# Fitting an antibody Fv to the helical surface of FliS

The side of a helix offers a binder an awkward mixture: nonpolar groups that favor burial lie beside amides and charges that need partners once water is displaced. Such was the problem posed by this site on the flagellar protein FliS from Exiguobacterium. All structures and outcomes here came from computational prediction, and real binding may differ.

Target sequence: MTEQELYAMTPQQLTEVMLTGLVLQYDRAILARDTNRFDEVNERLQKAYQLLDKLQAGLHDDGGIITAQLDALYHYLAEQTLQVYMTPAVLDELLELAEDLRVTWQAAQTVDRPLVRAAHHQRYEGMEYE

Starting Fv: VH: QVQLQQSGAELVRPGTSVKISCKASGYNFTGGSSGWVKQRPGHGLEWIGDIINLFGSANYNEKFKGKATLTADTSSSTAYMQLSSLTSEDSAVYFCATNFSFANYWGQGTTLTVSS VL: DIQMTQSSSSFSVSLGDRTTITCKASEDIKKYVAWFQQKPGNAPRLLISGASSLATGVPSRFSGSGSGKDYTLSITSLQTEDVATYYCQQNAKKPLTFGGGTKLEIK

Backbone model:
């Protein structure tokens, strides 16, 4: 993907690209984990964390509740990404959540409701008041 | 060189509180976690809990909820465990530990003696 | 909580011999198992993670195996520095739990 193609993307298209990248990193991390390649697991987790940081930085404070819910979901995913170093089984849940978010984001763009459904797919336990 | 340096031995009275420190060096503490383990003679190793240093989010073994409080100060690269309402059952060696980039490191241990 | 059981609390082995230490989980832990070595007065040291992956700097005479609920740590060509207590730990889910430990002594 060229730098010029990136600058031509809408924020919604850029988010979709980053979510697709996130899913890829978790998927590759699972493959590496299951074959005890922990140096690659670490590399993939670092890349996933960077993508989540960029996804959070791309949010505008113009969506109110939806932006706040998406920010909280990205924060949850980022925290859980760091939990993998202690409990590697968490990766399976991370892939499921990232894939759900990606699919919901894609579907919402075809019906012009990109943020509401992603917020509703947020993990209940990770968002409960603690 | 990765190092976890714990605070020194403590001799305290029942009913008081103590705060054990674990100062990290040689790695990105902010991007890491801090775990805590209790060891008493005859009881082996017990996981107390862990904390994600950047987020301050702690997970506790149910046995230690209300007893232990975990915090982290990223500006000083130091993790803390406070133990409250101390009893003789809290007399033990306490370790901090981390899994940074899947490499495992431990502090030297802190001996706590709760004496009546 | 997942219980980790080490059936032998201690045993003696001759220098140069092979020995195995076993650990049984109360449920399938899918190879999310680590093995630690601890000598008196010291912190534990990671030997094996992921049931079979040797940690950096650990001699190749150590190895791990197992699946499901049953896991083993093997030490070949036993040396004097291997006198220690060995713990298994599951990290499949929290709370993380350790086995009771197996103390290894030289005859």
């Amino acid at each position: 993907m060229t730098e010029q193609e990136l600058y031509a993307m809408t924020p919604q298209q850029l988010t979709e690209v980053m979510l697709t990248g996130l899913v890829l990193q978790y998927d590759r991390a699972i493959l590496a984990r299951d074959t005890n390649r922990f140096d690659e697991v670490n590399e993939r987790l670092q890349k996933a964390y960077q993508l989540l940081d960029k996804l959070q930085a791309g949010l505008h404070d113009d969506g109110g509740i939806i932006t706040a819910q998406l920010d909280a979901l990205y924060h949850y995913l980022a925290e859980q990404t760091l939990q993998v170093y202690m409990t590697p089984a968490v990766l399976d849940e991370l892939l499921e959540l990232a894939e759900d978010l990606r699919v919901t984001w894609q579907a919402a763009q075809t019906v012009d409701r990109p943020l509401v459904r992603a917020a509703h797919h947020q993990r209940y336990e990770g968002m409960e008041y603690e | 060189q990765v190092q976890l340096q714990q605070s020194g031995a403590e001799l305290v009275r029942p009913g008081t509180s103590v705060k054990i420190s674990c100062k990290a060096s040689g790695y990105n503490f902010t991007g890491g976690s801090s775990g805590w383990v209790k060891q008493r003679p005859g009881h082996g190793l017990e996981w107390i809990g862990d904390i994600i240093n950047l987020f301050g989010s702690a997970n506790y073994n149910e046995k230690f909820k209300g007893k232990a409080t975990l915090t982290a100060d990223t500006s000083s690269s130091t993790a803390y465990m406070q133990l409250s309402s101390l009893t003789s059952e809290d007399s033990a060696v306490y370790f901090c530990a981390t899994n940074f980039s899947f490499a495992n490191y431990w502090g030297q241990g802190t001996t706590l003696t709760v004496s009546s | 909580d997942i219980q980790m059981t080490q059936s032998s609390s201690s045993f003696s082995v001759s220098l140069g011999d092979r020995t195995t230490i076993t650990c049984k989980a109360s449920e399938d832990i899918k190879k999310y198992v680590a093995w630690f070595q601890q000598k008196p007065g010291n912190a534990p040291r990671l030997l094996i993670s992921g049931a079979s992956s040797l940690a950096t700097g650990v001699p190749s005479r150590f190895s791990g195996s197992g699946s499901g609920k049953d896991y083993t740590l093997s030490i070949t060509s036993l040396q004097t520095e291997d006198v220690a207590t060995y713990y298994c730990q599951q990290n499949a889910k929290k709370p993380l739990t350790f086995g009771g430990g197996t103390k290894l002594e030289i005859k």

Heavy and light chain residues carry the prefixes H: and L:, and unprefixed residues belong to the target. Numbering runs sequentially along each chain rather than following an antibody scheme.

In the starting model, CDR-H2 lay against the helix bearing E79 and L82, CDR-H3 reached both N42 and Y85, and the light chain met R33, N36 and the region around T87. Each trial was built on and compared with the best design so far, called the reference.

## Trial 1: H:S33→R

Arginine at this CDR-H1 position made predicted binding much weaker. The serine had rested against M86, whereas the variant could not be placed on the target with confidence. A long, charged side chain probably had neither room nor a suitable partner beside the methionine.

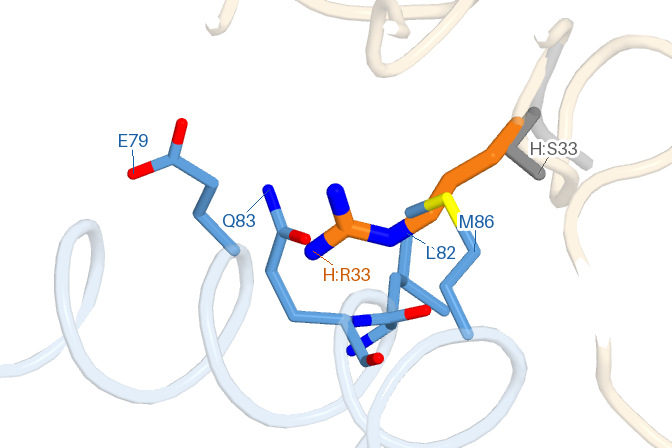
H:S33→R laid onto the reference pose near E79, L82, Q83 and M86, with the old side chain gray, the new one orange and target residues blue. In every panel, a dashed line is a polar contact in that particular model; the text goes by what most predictions agree on, which may be fewer bonds.

## Trial 2: H:F102→Y

With tyrosine at this CDR-H3 position, predicted affinity was far lower. The phenylalanine had nestled among F38, V41, N42, L45, V84 and Y85, but tyrosine kept only F38 and V41. L:N91 also traded its hydrogen bond to the M86 backbone for contact with P88. The largely nonpolar pocket apparently could not accommodate an added hydroxyl.

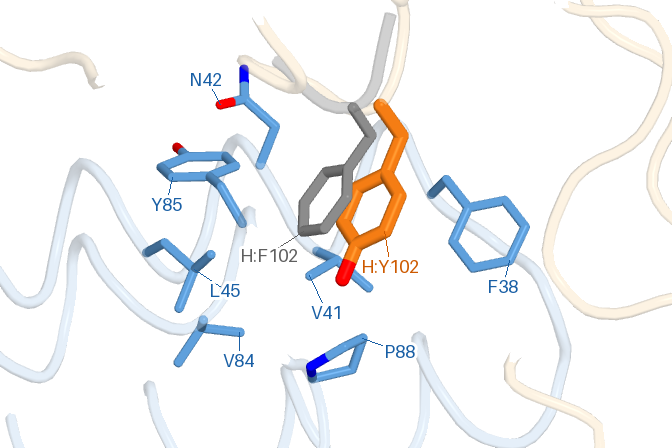
H:F102→Y with F38, V41, N42, L45, V84, Y85 and P88.

## Trial 3: H:N99→V, H:A103→K and L:K94→Y

Together these mutations greatly weakened the modelled interaction. In CDR-H3, H:V99 touched Y85 and M86 but lacked the asparagine's hydrogen bond to the Y85 backbone, and position 103 made no lasting contact as either residue. In CDR-L3, L:Y94 preserved the lysine's bond to Q83 and its contact with T87.

H:N59 gained a bond to Q83, but the L:N91 bond to M86 disappeared, as did the contacts of H:F55 with Y49 and H:F102 with V84. The loss could not be assigned to any one mutation.

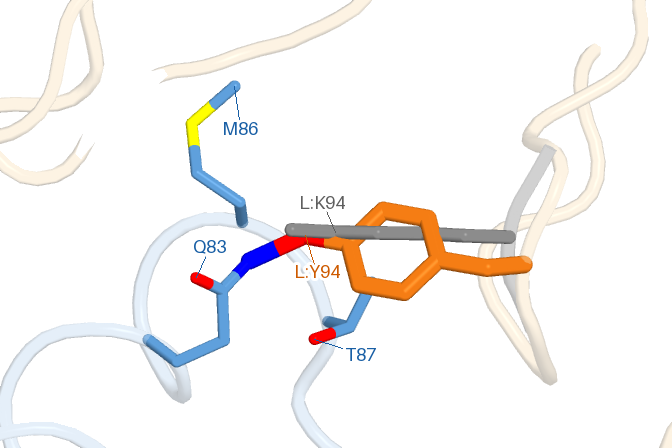
L:K94→Y with Q83, M86 and T87.

## Trial 4: L:S53→E

Predicted binding was weaker with glutamate in this CDR-L2 position. It retained the serine's contact with N36 and reached F38, while L:K94 lost touch with T87. Placing a carboxylate beside an aromatic ring, with no salt bridge to offset the loss of water, may have cost more than the added contact returned.

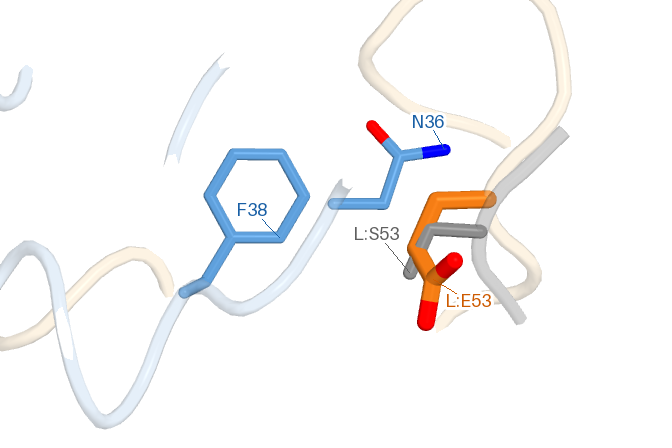
L:S53→E with N36 and F38.

## Trial 5: H:N99→L

This CDR-H3 mutation lowered predicted affinity sharply. Asparagine had lain against Y85 and bonded to its backbone, but leucine only grazed it. H:S101 and H:F102 both lost hold of N42, and L:N91 lost its bond to M86. As with valine earlier, the wider losses suggested that a branched, nonpolar residue here disturbed the seating of neighboring loops.

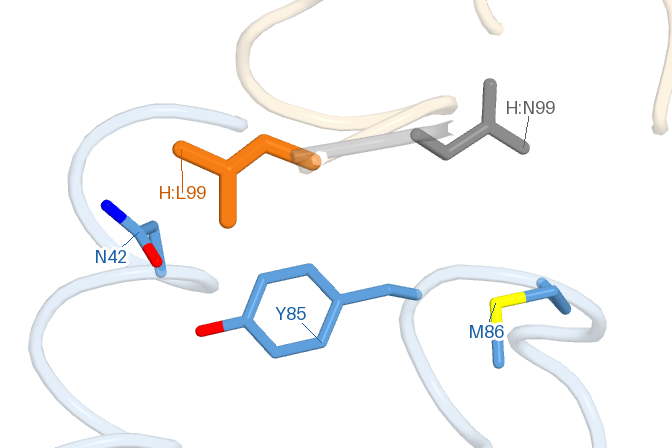
H:N99→L with N42, Y85 and M86.

## Trial 6: H:S101→Q

Glutamine at this CDR-H3 position strengthened the modelled interaction. It kept the serine's hydrogen bond to N42 and added packing against N42 and Y85, plausibly because its longer chain covered more surface while still presenting a polar tip. L:S53 gained a bond to N36, although H:N99 lost its bond to the Y85 backbone and H:F102 its contact with V84. The variant became the reference.

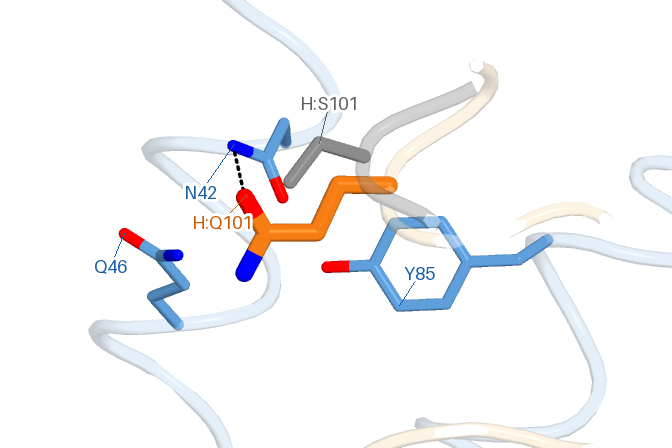
H:S101→Q with N42, Q46 and Y85.

## Trial 7: H:Q101→T

Changing the new glutamine to threonine left predicted binding far weaker. Threonine gave up N42, bonding instead to the Y85 backbone and touching P88. Despite some added contacts elsewhere, H:F102 slipped away from N42 and L45, and H:S57 from E79. Length alone was an unlikely cause, since serine had reached N42; the branch close to the backbone may have shifted the loop.

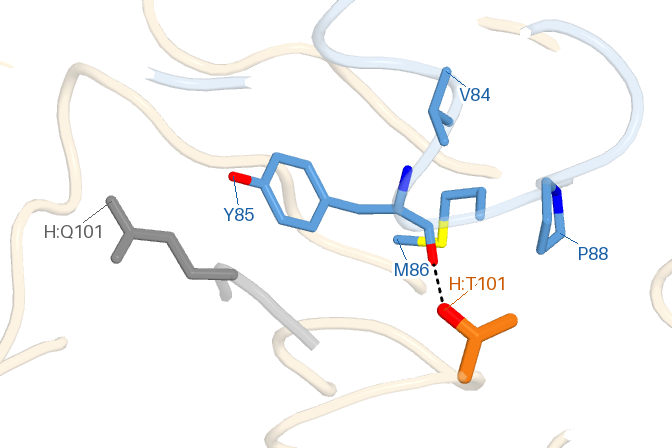
H:Q101→T with V84, Y85, M86 and P88, the old binder laid onto the new pose.

## Trial 8: L:S53→D

Predicted affinity fell steeply with aspartate in CDR-L2. It bonded to N36 as serine had, and H:F102 regained V84, but the L:G50 backbone lost its own bond to N36. These modest changes hardly explained so large a drop. Taken with the glutamate result, they suggested that negative charge was unwelcome here.

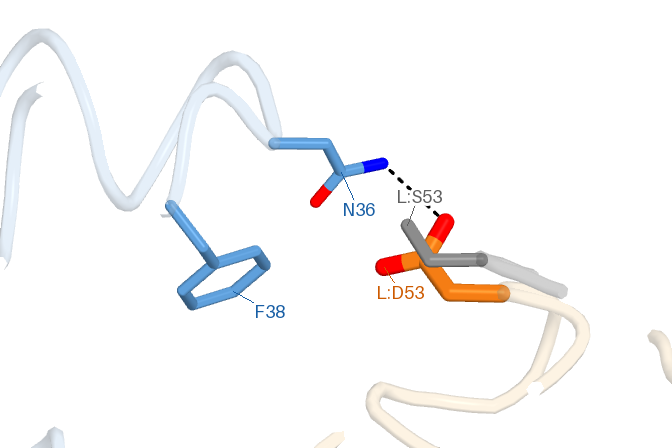
L:S53→D with N36 and F38.

## Trial 9: H:F55→G

Removing this CDR-H2 side chain weakened predicted binding. The ring had covered Y49, H75, A78, E79 and L82, whereas glycine made no persistent contact, and H:S57 also lost its packing against E79. New hydrogen bonds from H:D50 to Q83 and from H:N99 to the Y85 backbone apparently could not replace the buried aromatic surface.

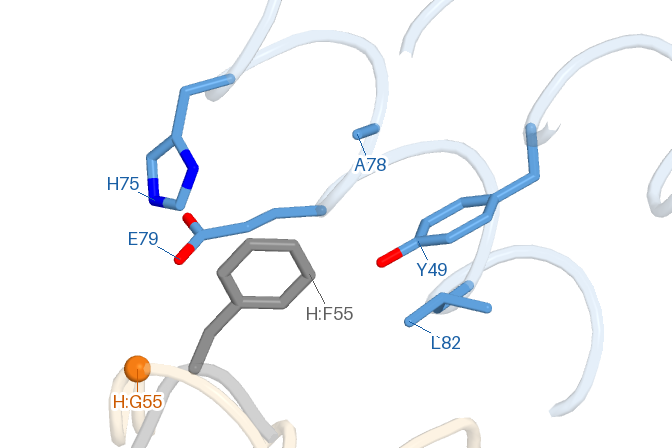
H:F55→G with Y49, H75, A78, E79 and L82.

## Trial 10: H:Q101→Y, L:K93→S and L:K94→F

The modelled interaction became much weaker with this combination, and no reliable binding arrangement emerged. In the reference, H:Q101 had bonded to N42, while in CDR-L3 L:K93 had brushed T87 and L:K94 had bonded to Q83. Tyrosine may have crowded CDR-H3, and phenylalanine could not hydrogen-bond to Q83, but the individual effects were not separable.

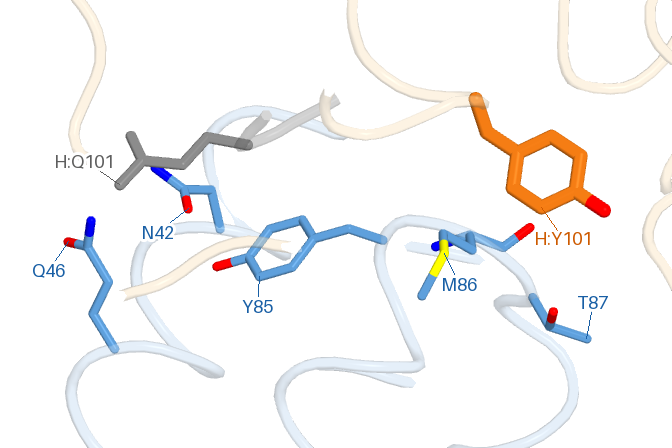
H:Q101→Y laid onto the reference pose near N42, Q46, Y85, M86 and T87.

## Trial 11: L:N91→Y

Tyrosine at this CDR-L3 position gave far lower predicted affinity. The asparagine had hydrogen-bonded to the M86 backbone, while the variant's placement was too uncertain to read contacts from. A bulky ring probably could not fit where a compact amide had approached the target's main chain.

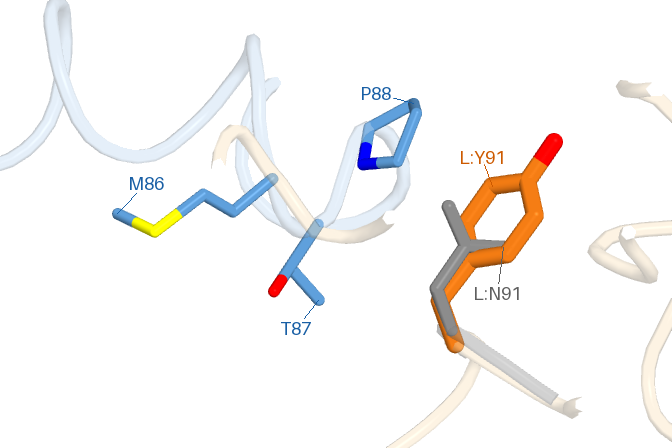
L:N91→Y laid onto the reference pose near M86, T87 and P88.

## Trial 12: H:F102→N

Predicted binding weakened drastically when asparagine replaced this CDR-H3 ring. The phenylalanine had contacted F38, V41, N42, L45 and Y85; without it, the model settled on no trustworthy complex. A small amide would leave the pocket underfilled and bring polar atoms into it, a liability shared with the earlier tyrosine.

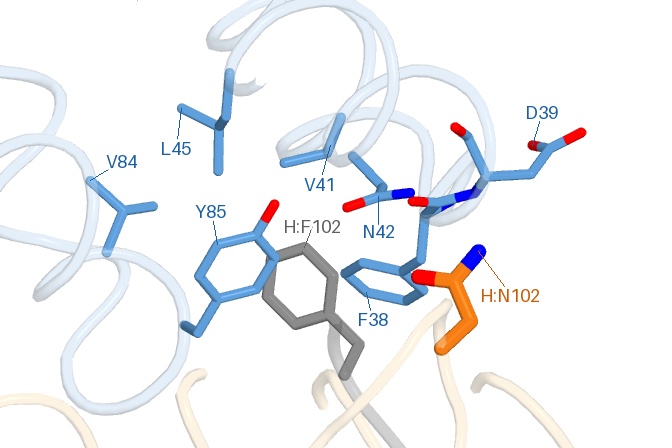
H:F102→N with F38, D39, V41, N42, L45, V84 and Y85.

## Trial 13: H:I52→L

This exchange of isomers in CDR-H2 raised predicted affinity. Leucine kept the contacts with E79, L82 and Q83 but dropped M86. H:S57 also lost its hydrogen bond and packing with E79, and L:S53 its bond to N36. The contacts therefore did not explain the gain, though moving the branch outward may have eased the fit against the helix. The mutation was carried into the reference.

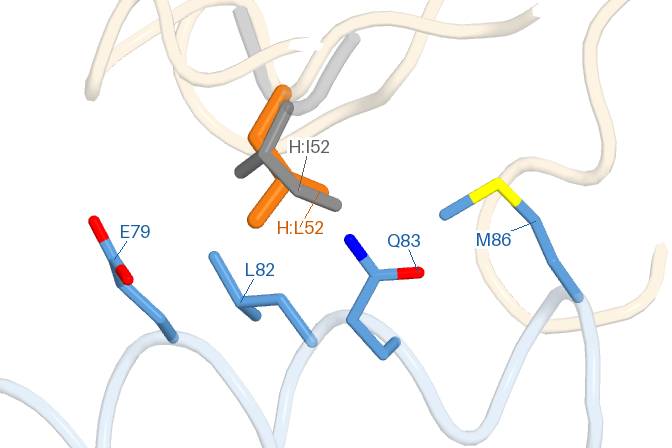
H:I52→L with E79, L82, Q83 and M86.

## Trial 14: L:G50→Q

Predicted binding was essentially unchanged by glutamine at this CDR-L2 position. The glycine's backbone hydrogen bond to N36 gave way to packing against N36 and F38, seemingly an even trade. The reference kept its glycine.

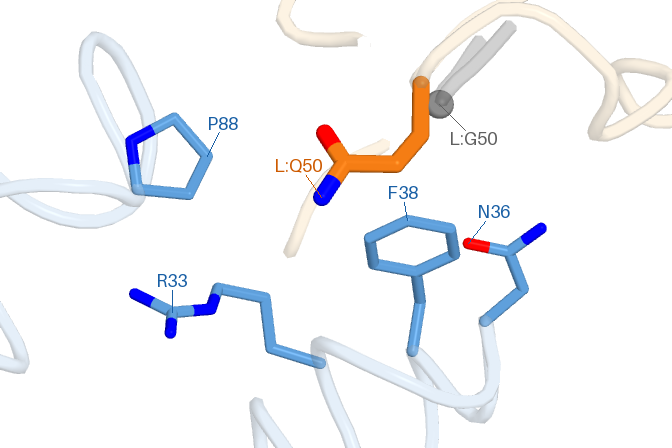
L:G50→Q with R33, N36, F38 and P88.

## Trial 15: H:G31→M, H:S57→T and L:S53→A

The modelled interaction grew stronger with these mutations. In CDR-H1, glycine had scarcely reached L82, whereas methionine lay against both L82 and Y49. In CDR-H2, threonine turned a marginal contact with E79 into packing and a hydrogen bond. In CDR-L2, alanine kept N36 and added F38, as glutamate once had, but without a charge. Each was a plausible contributor, though none was tested alone, and all three entered the reference.

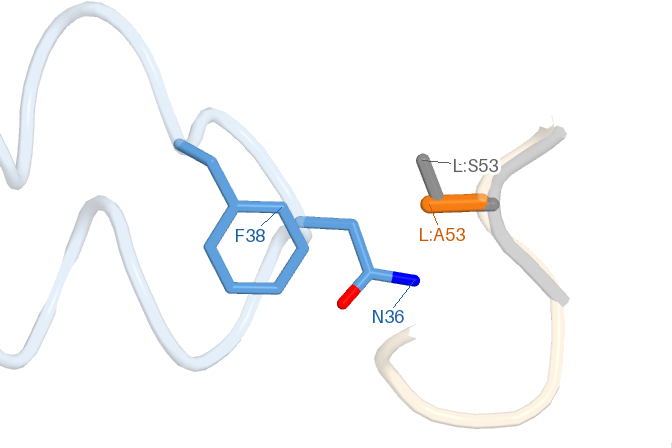
L:S53→A with N36 and F38.

## Trial 16: H:S33→G, H:L52→Q and L:A53→H

Predicted affinity was much lower for this set. H:G33 retained only a trace of the serine's contact with M86, and H:Q52 kept L82 but lost E79 and Q83. L:H53 touched N36 and F38 as alanine had.

Hydrogen bonds formed from H:N99 to the Y85 backbone and from L:Y32 to D92, but those from H:T57 to E79 and H:Q101 to N42 broke, and H:F102 lost N42. Looser heavy chain packing was a possible cause, although no single mutation could be blamed.

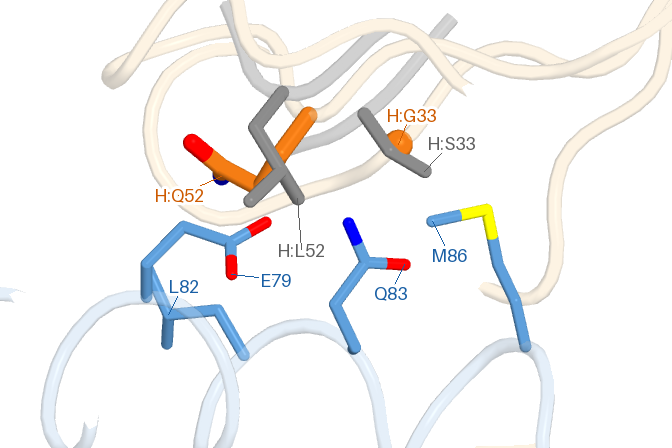
H:L52→Q and H:S33→G with E79, L82, Q83 and M86.

## The resulting design

The best design overall was the reference from trial 15, carrying H:G31→M, H:I52→L, H:S57→T, H:S101→Q and L:S53→A. Its interface was modelled with confidence, and its predicted binding was much stronger than that of the starting Fv.

Final Fv: VH: QVQLQQSGAELVRPGTSVKISCKASGYNFTMGSSGWVKQRPGHGLEWIGDILNLFGTANYNEKFKGKATLTADTSSSTAYMQLSSLTSEDSAVYFCATNFQFANYWGQGTTLTVSS VL: DIQMTQSSSSFSVSLGDRTTITCKASEDIKKYVAWFQQKPGNAPRLLISGASALATGVPSRFSGSGSGKDYTLSITSLQTEDVATYYCQQNAKKPLTFGGGTKLEIK

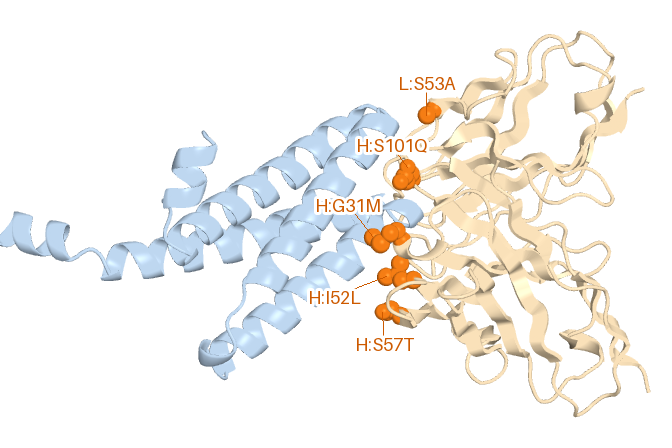
The whole final complex, with the target pale blue, the binder pale orange and side chains that differ from the start shown as orange spheres.

## What the predictions favored at this site

The predictions favored phenylalanine at two anchors: H:F102 in the pocket lined by F38, V41, L45, V84 and Y85, and H:F55 across Y49, H75, A78, E79 and L82. Leucine was preferred to isoleucine at H:52, and a small serine to arginine at H:33 beside M86. H:M31, H:T57 and L:A53 were favored as a group.

Around these anchors, the models preferred well-fitted polar groups: H:Q101 facing N42, L:N91 at the M86 backbone, and asparagine at H:99, even though its own hydrogen bond came and went. L:Y32, L:S52 and L:K94 supplied further bonds to R33, N36 and Q83, but were never varied alone.

The changes to avoid, by these predictions, were polar groups at H:102, loss of the ring at H:55, bulk at H:33 or L:91, leucine at H:99, threonine at H:101 and acidic residues at L:53. Added contacts alone did not ensure higher predicted affinity; the favored side chains suited their surroundings and left both aromatic anchors seated.